This site on a bacterial macro domain-containing protein poses an awkward chemical problem. Much of it is glycine-rich loop, offering backbone groups with few side chains to grip, alongside asparagines and scattered hydrophobic patches. The binder is a helical miniprotein of 74 residues.

Target sequence: MSKISLINDSSVTQNVDAIVNAANNMLYAGGGVCGAIFSKAGYEELTKACKQYAVPLQDGQAVITPAFNIPNANYIIHAVGPNFNTKPNALKELYMAYYNSLKVLKEHNLTSISFPLISAGIFGGNLENPVATSTASCLNAYDTFTKENPYYDINVLLCAYSKLEFEEASQVFSRKLERKN

Starting binder: SKEAKKRQKELQKFYEKFLDESLKSIKNSRKRGRGFKSIFEWLDNLEDHAERLGDKKALKKLEKERKETEKDAQ

This is the structural model for those sequences.
Amino acid sequence: MSKISLINDSSVTQNVDAIVNAANNMLYAGGGVCGAIFSKAGYEELTKACKQYAVPLQDGQAVITPAFNIPNANYIIHAVGPNFNTKPNALKELYMAYYNSLKVLKEHNLTSISFPLISAGIFGGNLENPVATSTASCLNAYDTFTKENPYYDINVLLCAYSKLEFEEASQVFSRKLERKN
Amino acid sequence: SKEAKKRQKELQKFYEKFLDESLKSIKNSRKRGRGFKSIFEWLDNLEDHAERLGDKKALKKLEKERKETEKDAQ
């Protein structure tokens, strides 16, 4: 049976098959989760692996590399969330960043994944609540994927690093559970 | 070759667009008063990338944005 959990911790340090990088469309080292992943994996190794992909990637696209020096995961899935500072109407692409990451996970026969709150940091722009928006997009992608793949069980960790992010994401999780009841 | 030169010019334009969008995003985030740790980390990596390219114009822009971020983060 597939499972999704909300975690008040870094997505980068979870023991999973794949950790998700909140990637930019050039696959450059960035800030936050992206910066931490490049530092922990090894900047040179990861940069070289990312060059196999033709940039710029499209918003919503997800691609995979090894995790290199990251000891807790085998792979990094680089998910390109939209930058709401420049693309305010890109909710579909945010959903696709989550959904396409789950597709890539399955394509590589992997079953566990940790997500950051994609597009909820610097990319959140003028969204009223970027954390809530990203959490809802992840839950919707999970629901669609698990309905399409009822015999492919996955374990999804959605990670909200700060206490405030975790509290905001928790409200979305609680509302989701109420609707299922 | 001609194809390689064309691709290099395209990559230069993509880099310039990425830098402009990154600076806009950082400015918007610091004005909202949050994410300063992530902003400084992004600035560090953008500066490192600009240094590797020898892009002195980008480094000046990034230094200006860093100073504004430090002021806002007090």

All structures and binding outcomes here are computed predictions, not measurements. Each design is compared with the working design, the best so far. Substituted residues belong to the binder, and the residues they touch belong to the target.

## Design 1: Arg52

Problem: Arg52, in helix 2, rests against Tyr43. Does p.Arg52Asn damage the interface?

Solution: No, it likely benefits binding, and it enters the working design. Asn52 makes no lasting contact, so the contacts do not explain the gain.

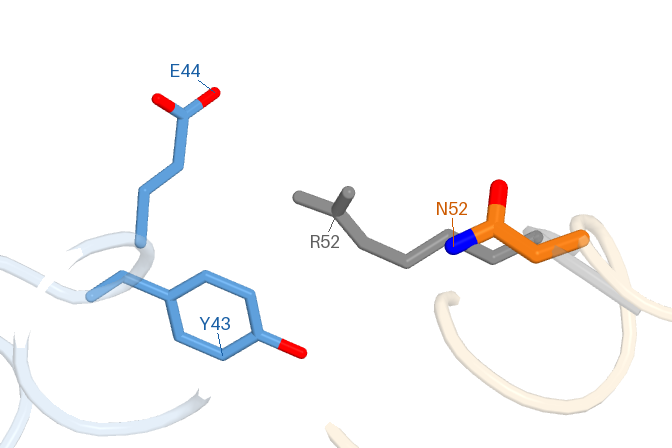
p.Arg52Asn near Tyr43 and Glu44, with the old side chain gray, the new one orange and target residues blue. In every panel, a dashed line is a polar contact in that particular model; only those that persist from model to model count as bonds in the text.

## Design 2: Glu21

Problem: Glu21, in helix 1, lies against Thr86. Does the p.Glu21Arg variant bind less well?

Solution: Yes, far less well in the prediction, so Glu21 stays. Arginine still touches Thr86; its reversed charge or greater length may be responsible.

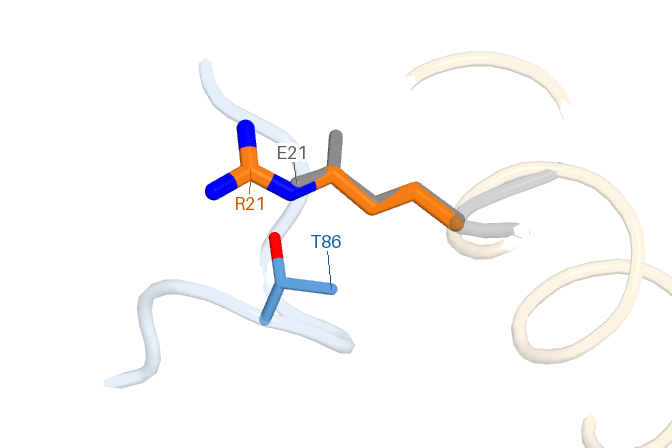
p.Glu21Arg beside Thr86.

## Design 3: Ser25 and Asn45

Problem: Ser25 hydrogen-bonds to Asn83 and Asn85 and touches Ile122. Asn45 meets Ala29 and bonds to the Gly30 backbone. Would p.Ser25Glu with p.Asn45Glu tighten or loosen the grip?

Solution: Loosen it greatly, as modelled, and both are dropped. The binder cannot be placed reliably. Longer, charged side chains may fit these close polar contacts poorly, but neither can be singled out.

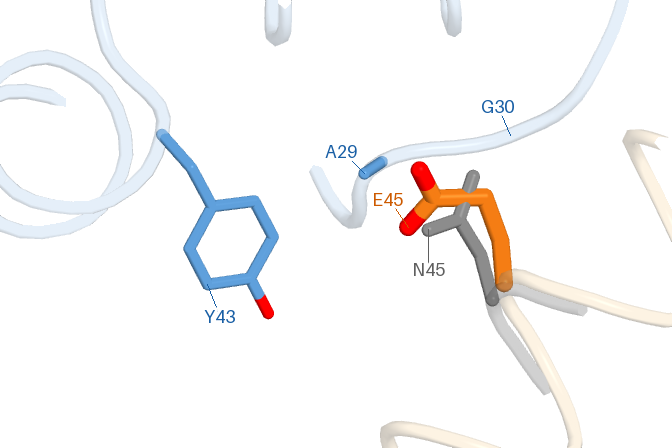
p.Asn45Glu, overlaid on the earlier pose, near Ala29, Gly30 and Tyr43.

## Design 4: Ser29

Problem: Ser29, in helix 1, sits against Ile122. Before p.Ser29Arg is ordered, does it hurt binding?

Solution: Yes, predicted binding suffers badly, and Ser29 stays. Arginine touches Gly121 and Ile122 and bonds to the Gly121 backbone. Fitting a bulky charge beside hydrophobic Ile122 may cost more than that bond repays.

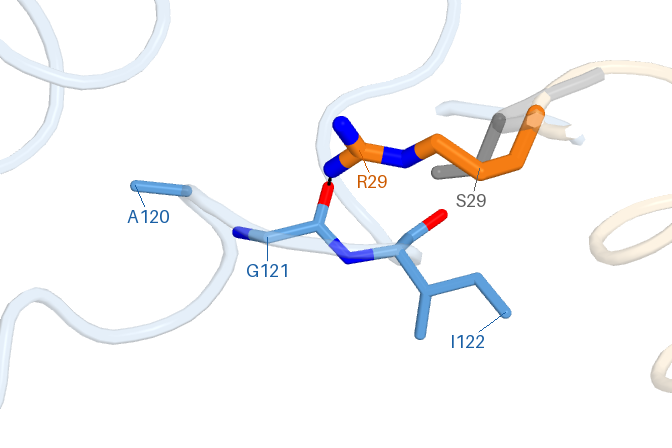
p.Ser29Arg beside Ala120, Gly121 and Ile122.

## Design 5: Gly35 and Trp42

Problem: Gly35, in the loop between the helices, has no stable contact. Trp42 covers Asn24, Gly30, Gly31 and Ile122. What is the verdict on p.Gly35Tyr with p.Trp42Phe?

Solution: Favourable: predicted binding improves, and both carry forward. Tyr35 lies on Gly121 and bonds to the Ala120 backbone, Phe42 keeps Gly30 and Ile122, and binder Ile39 gains contact with Ile122. Binder Arg32 and Ser38 lose bonds to the target backbone. Better packing around this target loop may explain the gain, which belongs to the pair.

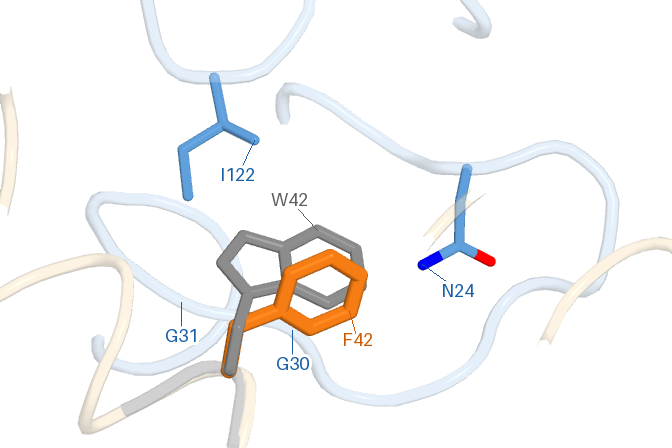
p.Trp42Phe among Asn24, Gly30, Gly31 and Ile122.

## Design 6: Ser25

Problem: Ser25 bonds to Asn83 and Asn85. Does p.Ser25Glu alone damage the interface?

Solution: Yes, binding likely suffers greatly, so serine stays. Glutamate keeps the Asn83 bond and reaches Phe123 but loses Asn85, while binder Glu21, Ile39 and His49 also lose interactions. It seems too long for this spot.

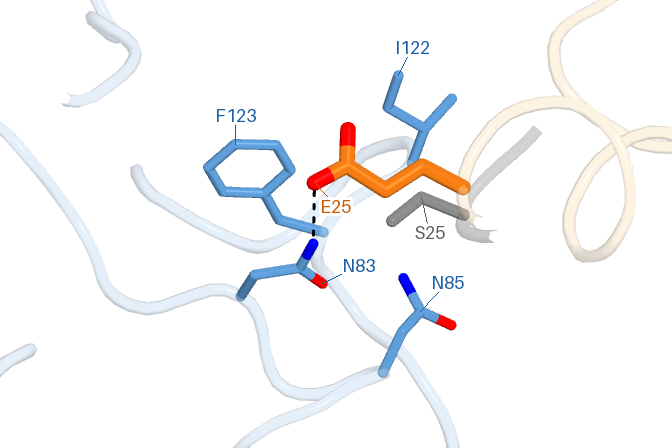
p.Ser25Glu among Asn83, Asn85, Ile122 and Phe123.

## Design 7: Arg7 and Ser38

Problem: Arg7 bonds to the Val55 backbone, and Ser38 grazes Gly31, Gly32 and Ile122. Does the variant with p.Arg7Met and p.Ser38Asn bind less well?

Solution: Yes, far less well by prediction, and neither is kept. No dependable binding arrangement emerges. Methionine cannot donate arginine's hydrogen bond, and asparagine may crowd the glycines; either could be responsible.

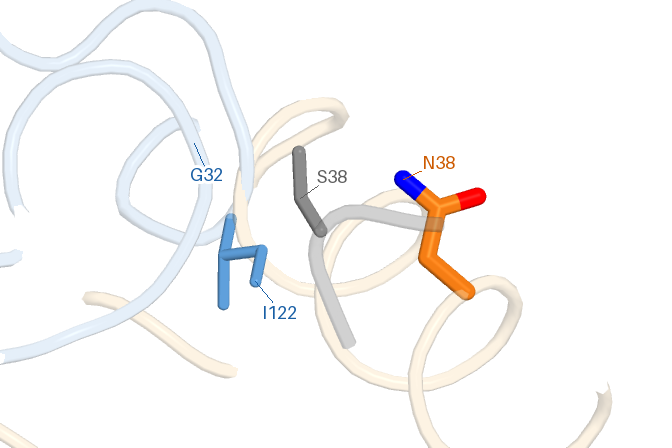
p.Ser38Asn, overlaid on the earlier pose, near Gly32 and Ile122.

## Design 8: Tyr35

Problem: Tyr35 lies on Gly121 and bonds to the Ala120 backbone. Would p.Tyr35Ala tighten or loosen the grip?

Solution: Loosen it, the prediction says, so tyrosine stays. Alanine only brushes Ile122, and new contacts from binder Arg34 and Ser38 do not compensate. This suggests that tyrosine contributes in its own right.

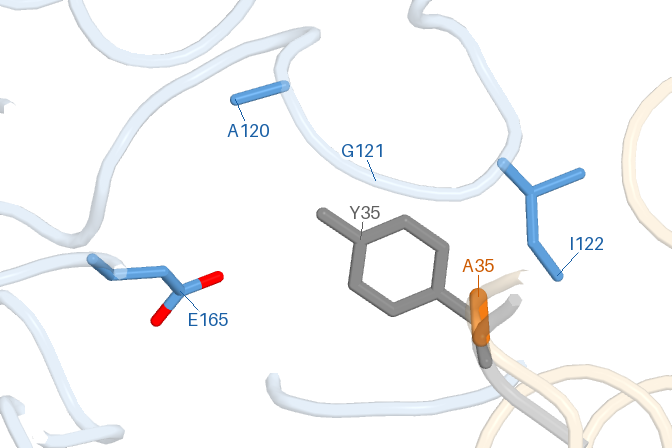
p.Tyr35Ala near Ala120, Gly121, Ile122 and Glu165.

## Design 9: Glu41

Problem: Glu41, in helix 2, bonds to the Gly32 backbone. Before ordering p.Glu41Ser, should we expect it to hurt binding?

Solution: No, it is predicted to be essentially neutral, and the working design keeps Glu41. Serine makes the same bond, so the negative charge appears dispensable.

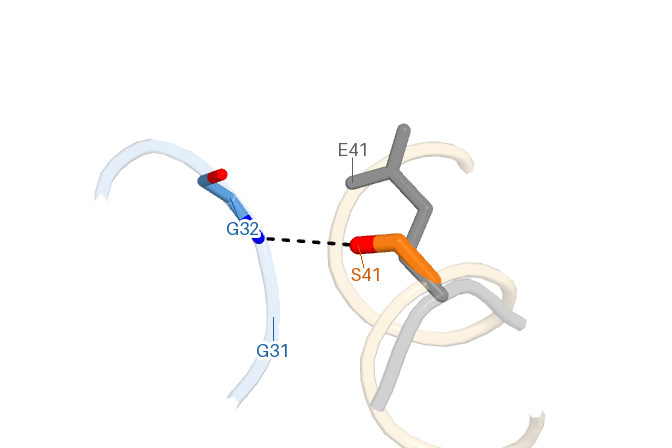
p.Glu41Ser beside Gly31 and Gly32.

## Design 10: Asn45

Problem: Asn45, in helix 2, touches Ala29 and bonds to the Gly30 backbone. What is the verdict on p.Asn45Asp?

Solution: Unfavourable, with much weaker predicted binding; Asn45 stays. Aspartate leaves Ala29, lies against Gly30 and Gly31, and bonds to the Gly31 backbone instead. Binder Ser29 and His49 lose interactions too. Since the size hardly changes, the added charge or lost amide donor probably matters.

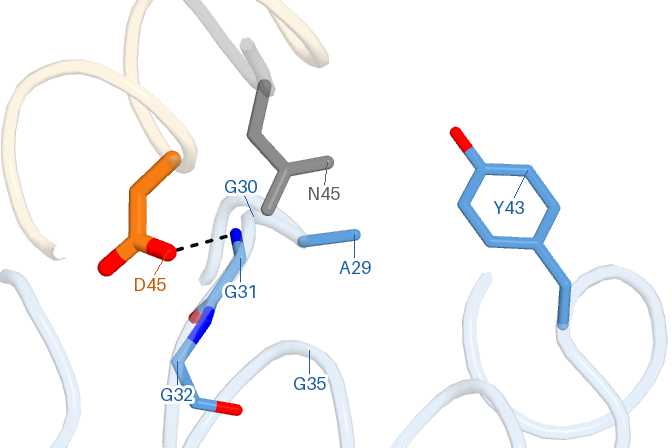
p.Asn45Asp near Ala29, Gly30, Gly31 and Gly32.

## Design 11: Tyr35 and His49

Problem: Tyr35 contacts Ala120 and Gly121, while His49 rests on Tyr28 and hydrogen-bonds to it. Does p.Tyr35Leu with p.His49Phe damage the interface?

Solution: Yes, binding likely suffers severely, and both are discarded. Leu35 touches Gly121 and Ile122, and Phe49 still meets Tyr28, but neither side chain can hydrogen-bond. Losing either bond, or both, may explain the drop.

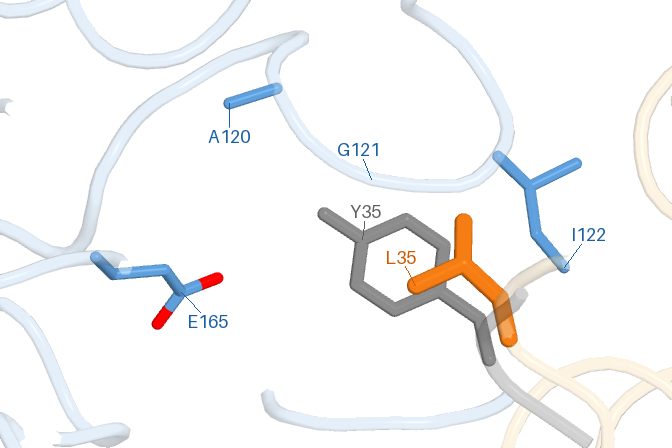
p.Tyr35Leu near Ala120, Gly121, Ile122 and Glu165.

## Design 12: Arg32

Problem: Arg32, in helix 1, only skims Gly125 and Asn126. Does the p.Arg32Thr variant bind less well?

Solution: No, it is predicted to bind better and becomes the working design. Thr32 has no persistent contact. Binder Arg34 now leans on Leu164, while Tyr35 loses its Ala120 bond. Removing a long, little-used side chain may let the binder's loop settle differently.

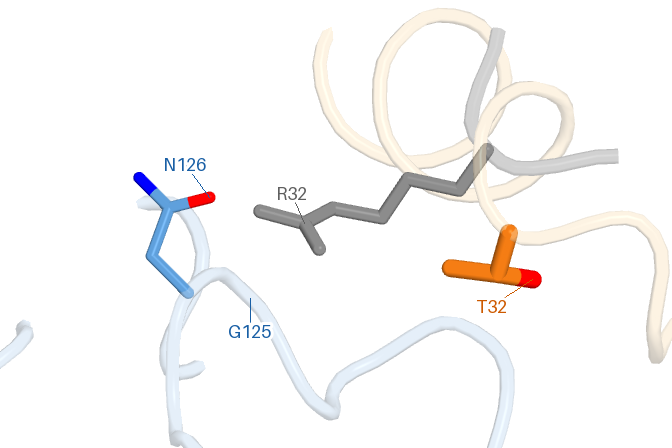
p.Arg32Thr near Gly125 and Asn126.

## Design 13: Glu41

Problem: Glu41 still bonds to the Gly32 backbone. Would p.Glu41Asp tighten or loosen the grip?

Solution: Neither, likely, so Glu41 remains. The shorter aspartate makes only glancing contact with Gly30, Gly31 and Gly32, while binder Ser38 and Phe42 gain contacts. Even the bond to Gly32 seems optional.

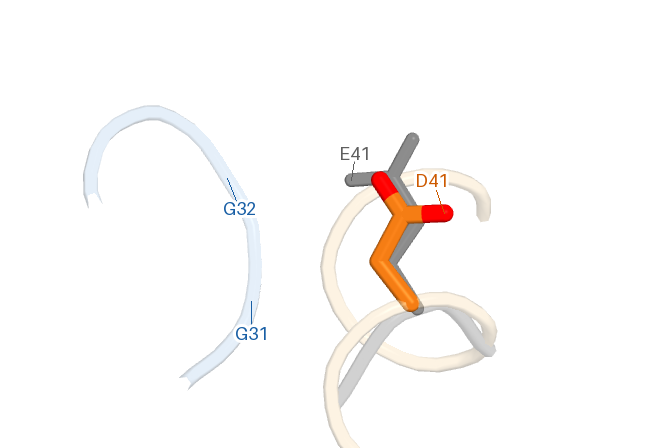
p.Glu41Asp beside Gly31 and Gly32.

## Design 14: Phe18

Problem: Phe18, in helix 1, nestles against Asn24, Met26 and Tyr28. Before p.Phe18Leu goes on the order sheet, does it hurt binding?

Solution: Yes, predicted binding suffers heavily, and Phe18 stays. Leucine touches the same residues, though binder Tyr35 loses a bond to Glu165. A broad aromatic ring probably fills this patch better.

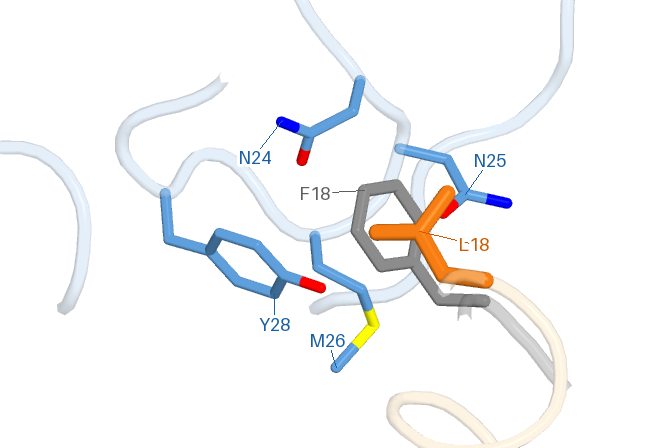
p.Phe18Leu against Asn24, Met26 and Tyr28.

## Design 15: Arg34 and Glu41

Problem: Arg34, in the loop, touches Leu164 and forms a salt bridge with Glu168. Glu41 bonds to Gly32. What is the verdict on p.Arg34Gln with p.Glu41Arg?

Solution: Unfavourable, with weaker predicted binding; neither is kept. Gln34 loses the salt bridge and merely grazes Leu164. Arg41 lies along target Gly31, Gly35 and Ala36, and binder Tyr35 switches its bond from Glu165 to Ala120. The lost bridge is a plausible cause, but arginine at 41 is not tested alone.

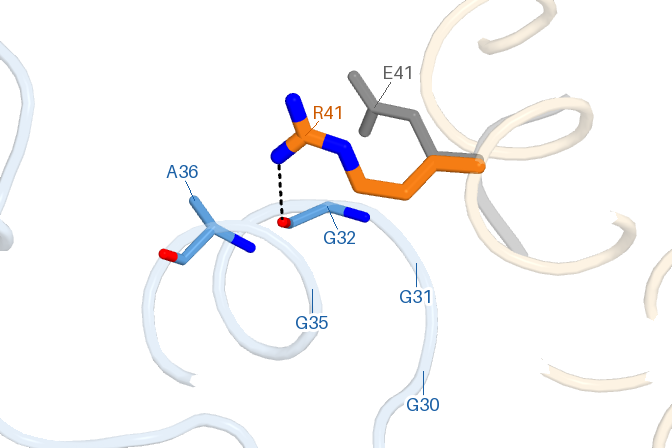
p.Glu41Arg near target Gly31, Gly32, Gly35 and Ala36.

## Design 16: Phe14 and Arg34

Problem: Phe14, in helix 1, sits on Met26 and Pro56, and Arg34 engages Leu164 and Glu168. Does p.Phe14Met with p.Arg34Val damage the interface?

Solution: Yes, binding likely suffers greatly, and both are dropped. Met14 keeps the same partners, but Val34 moves to Gly121 and Ile122, and binder Lys24 loses its bond to the Asn85 backbone. The missing ring, the missing salt bridge or both may be responsible.

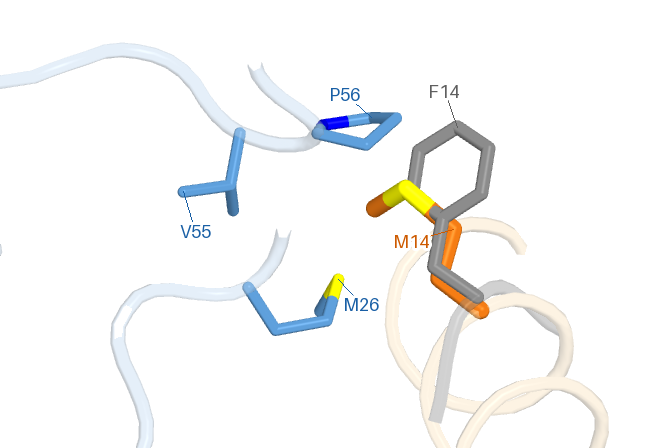
p.Phe14Met near Met26, Val55 and Pro56.

## What this target wants

The best overall is design 12, carrying p.Arg32Thr, p.Gly35Tyr, p.Trp42Phe and p.Arg52Asn. It is predicted to bind far better than the starting binder, with a confidently modelled interface.

Final binder: SKEAKKRQKELQKFYEKFLDESLKSIKNSRKTGRYFKSIFEFLDNLEDHAENLGDKKALKKLEKERKETEKDAQ

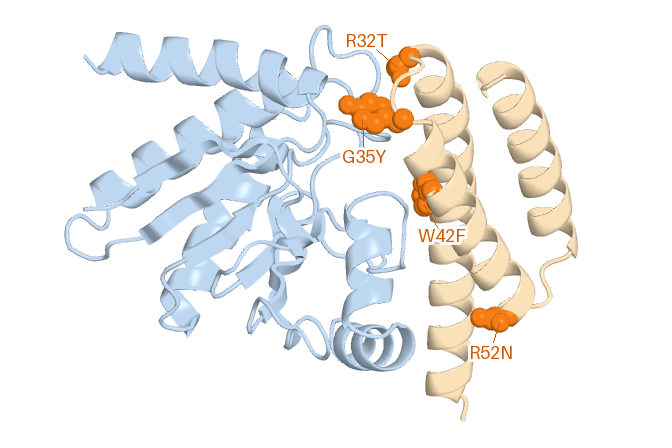
The final complex, with the target pale blue, the binder pale orange and side chains that differ from the start as orange spheres.

The predictions favour aromatic rings against the target's hydrophobic patches and flat loops: binder Phe18 by Met26 and Tyr28, and Tyr35 on Gly121, bonding to Glu165. Where the binder approaches closely, they favour small, neutral polar side chains: Ser25 at Asn83 and Asn85, Ser29 at Ile122, and Asn45 at Gly30.

Binder Arg7, Phe14, Arg34, Phe42 and His49 also carry the modelled interface, supplying a backbone bond, hydrophobic packing, the Glu168 salt bridge and a bond to Tyr28. They change only in pairs, so their individual worth is uncertain. Binder position 41 accepts glutamate, serine or aspartate, while peripheral positions 32 and 52 do better with threonine and asparagine than with arginine.

The predictions argue against arginine at binder positions 21 and 29, acidic side chains at 25 and 45, and trimming Phe18 to leucine or Tyr35 to alanine.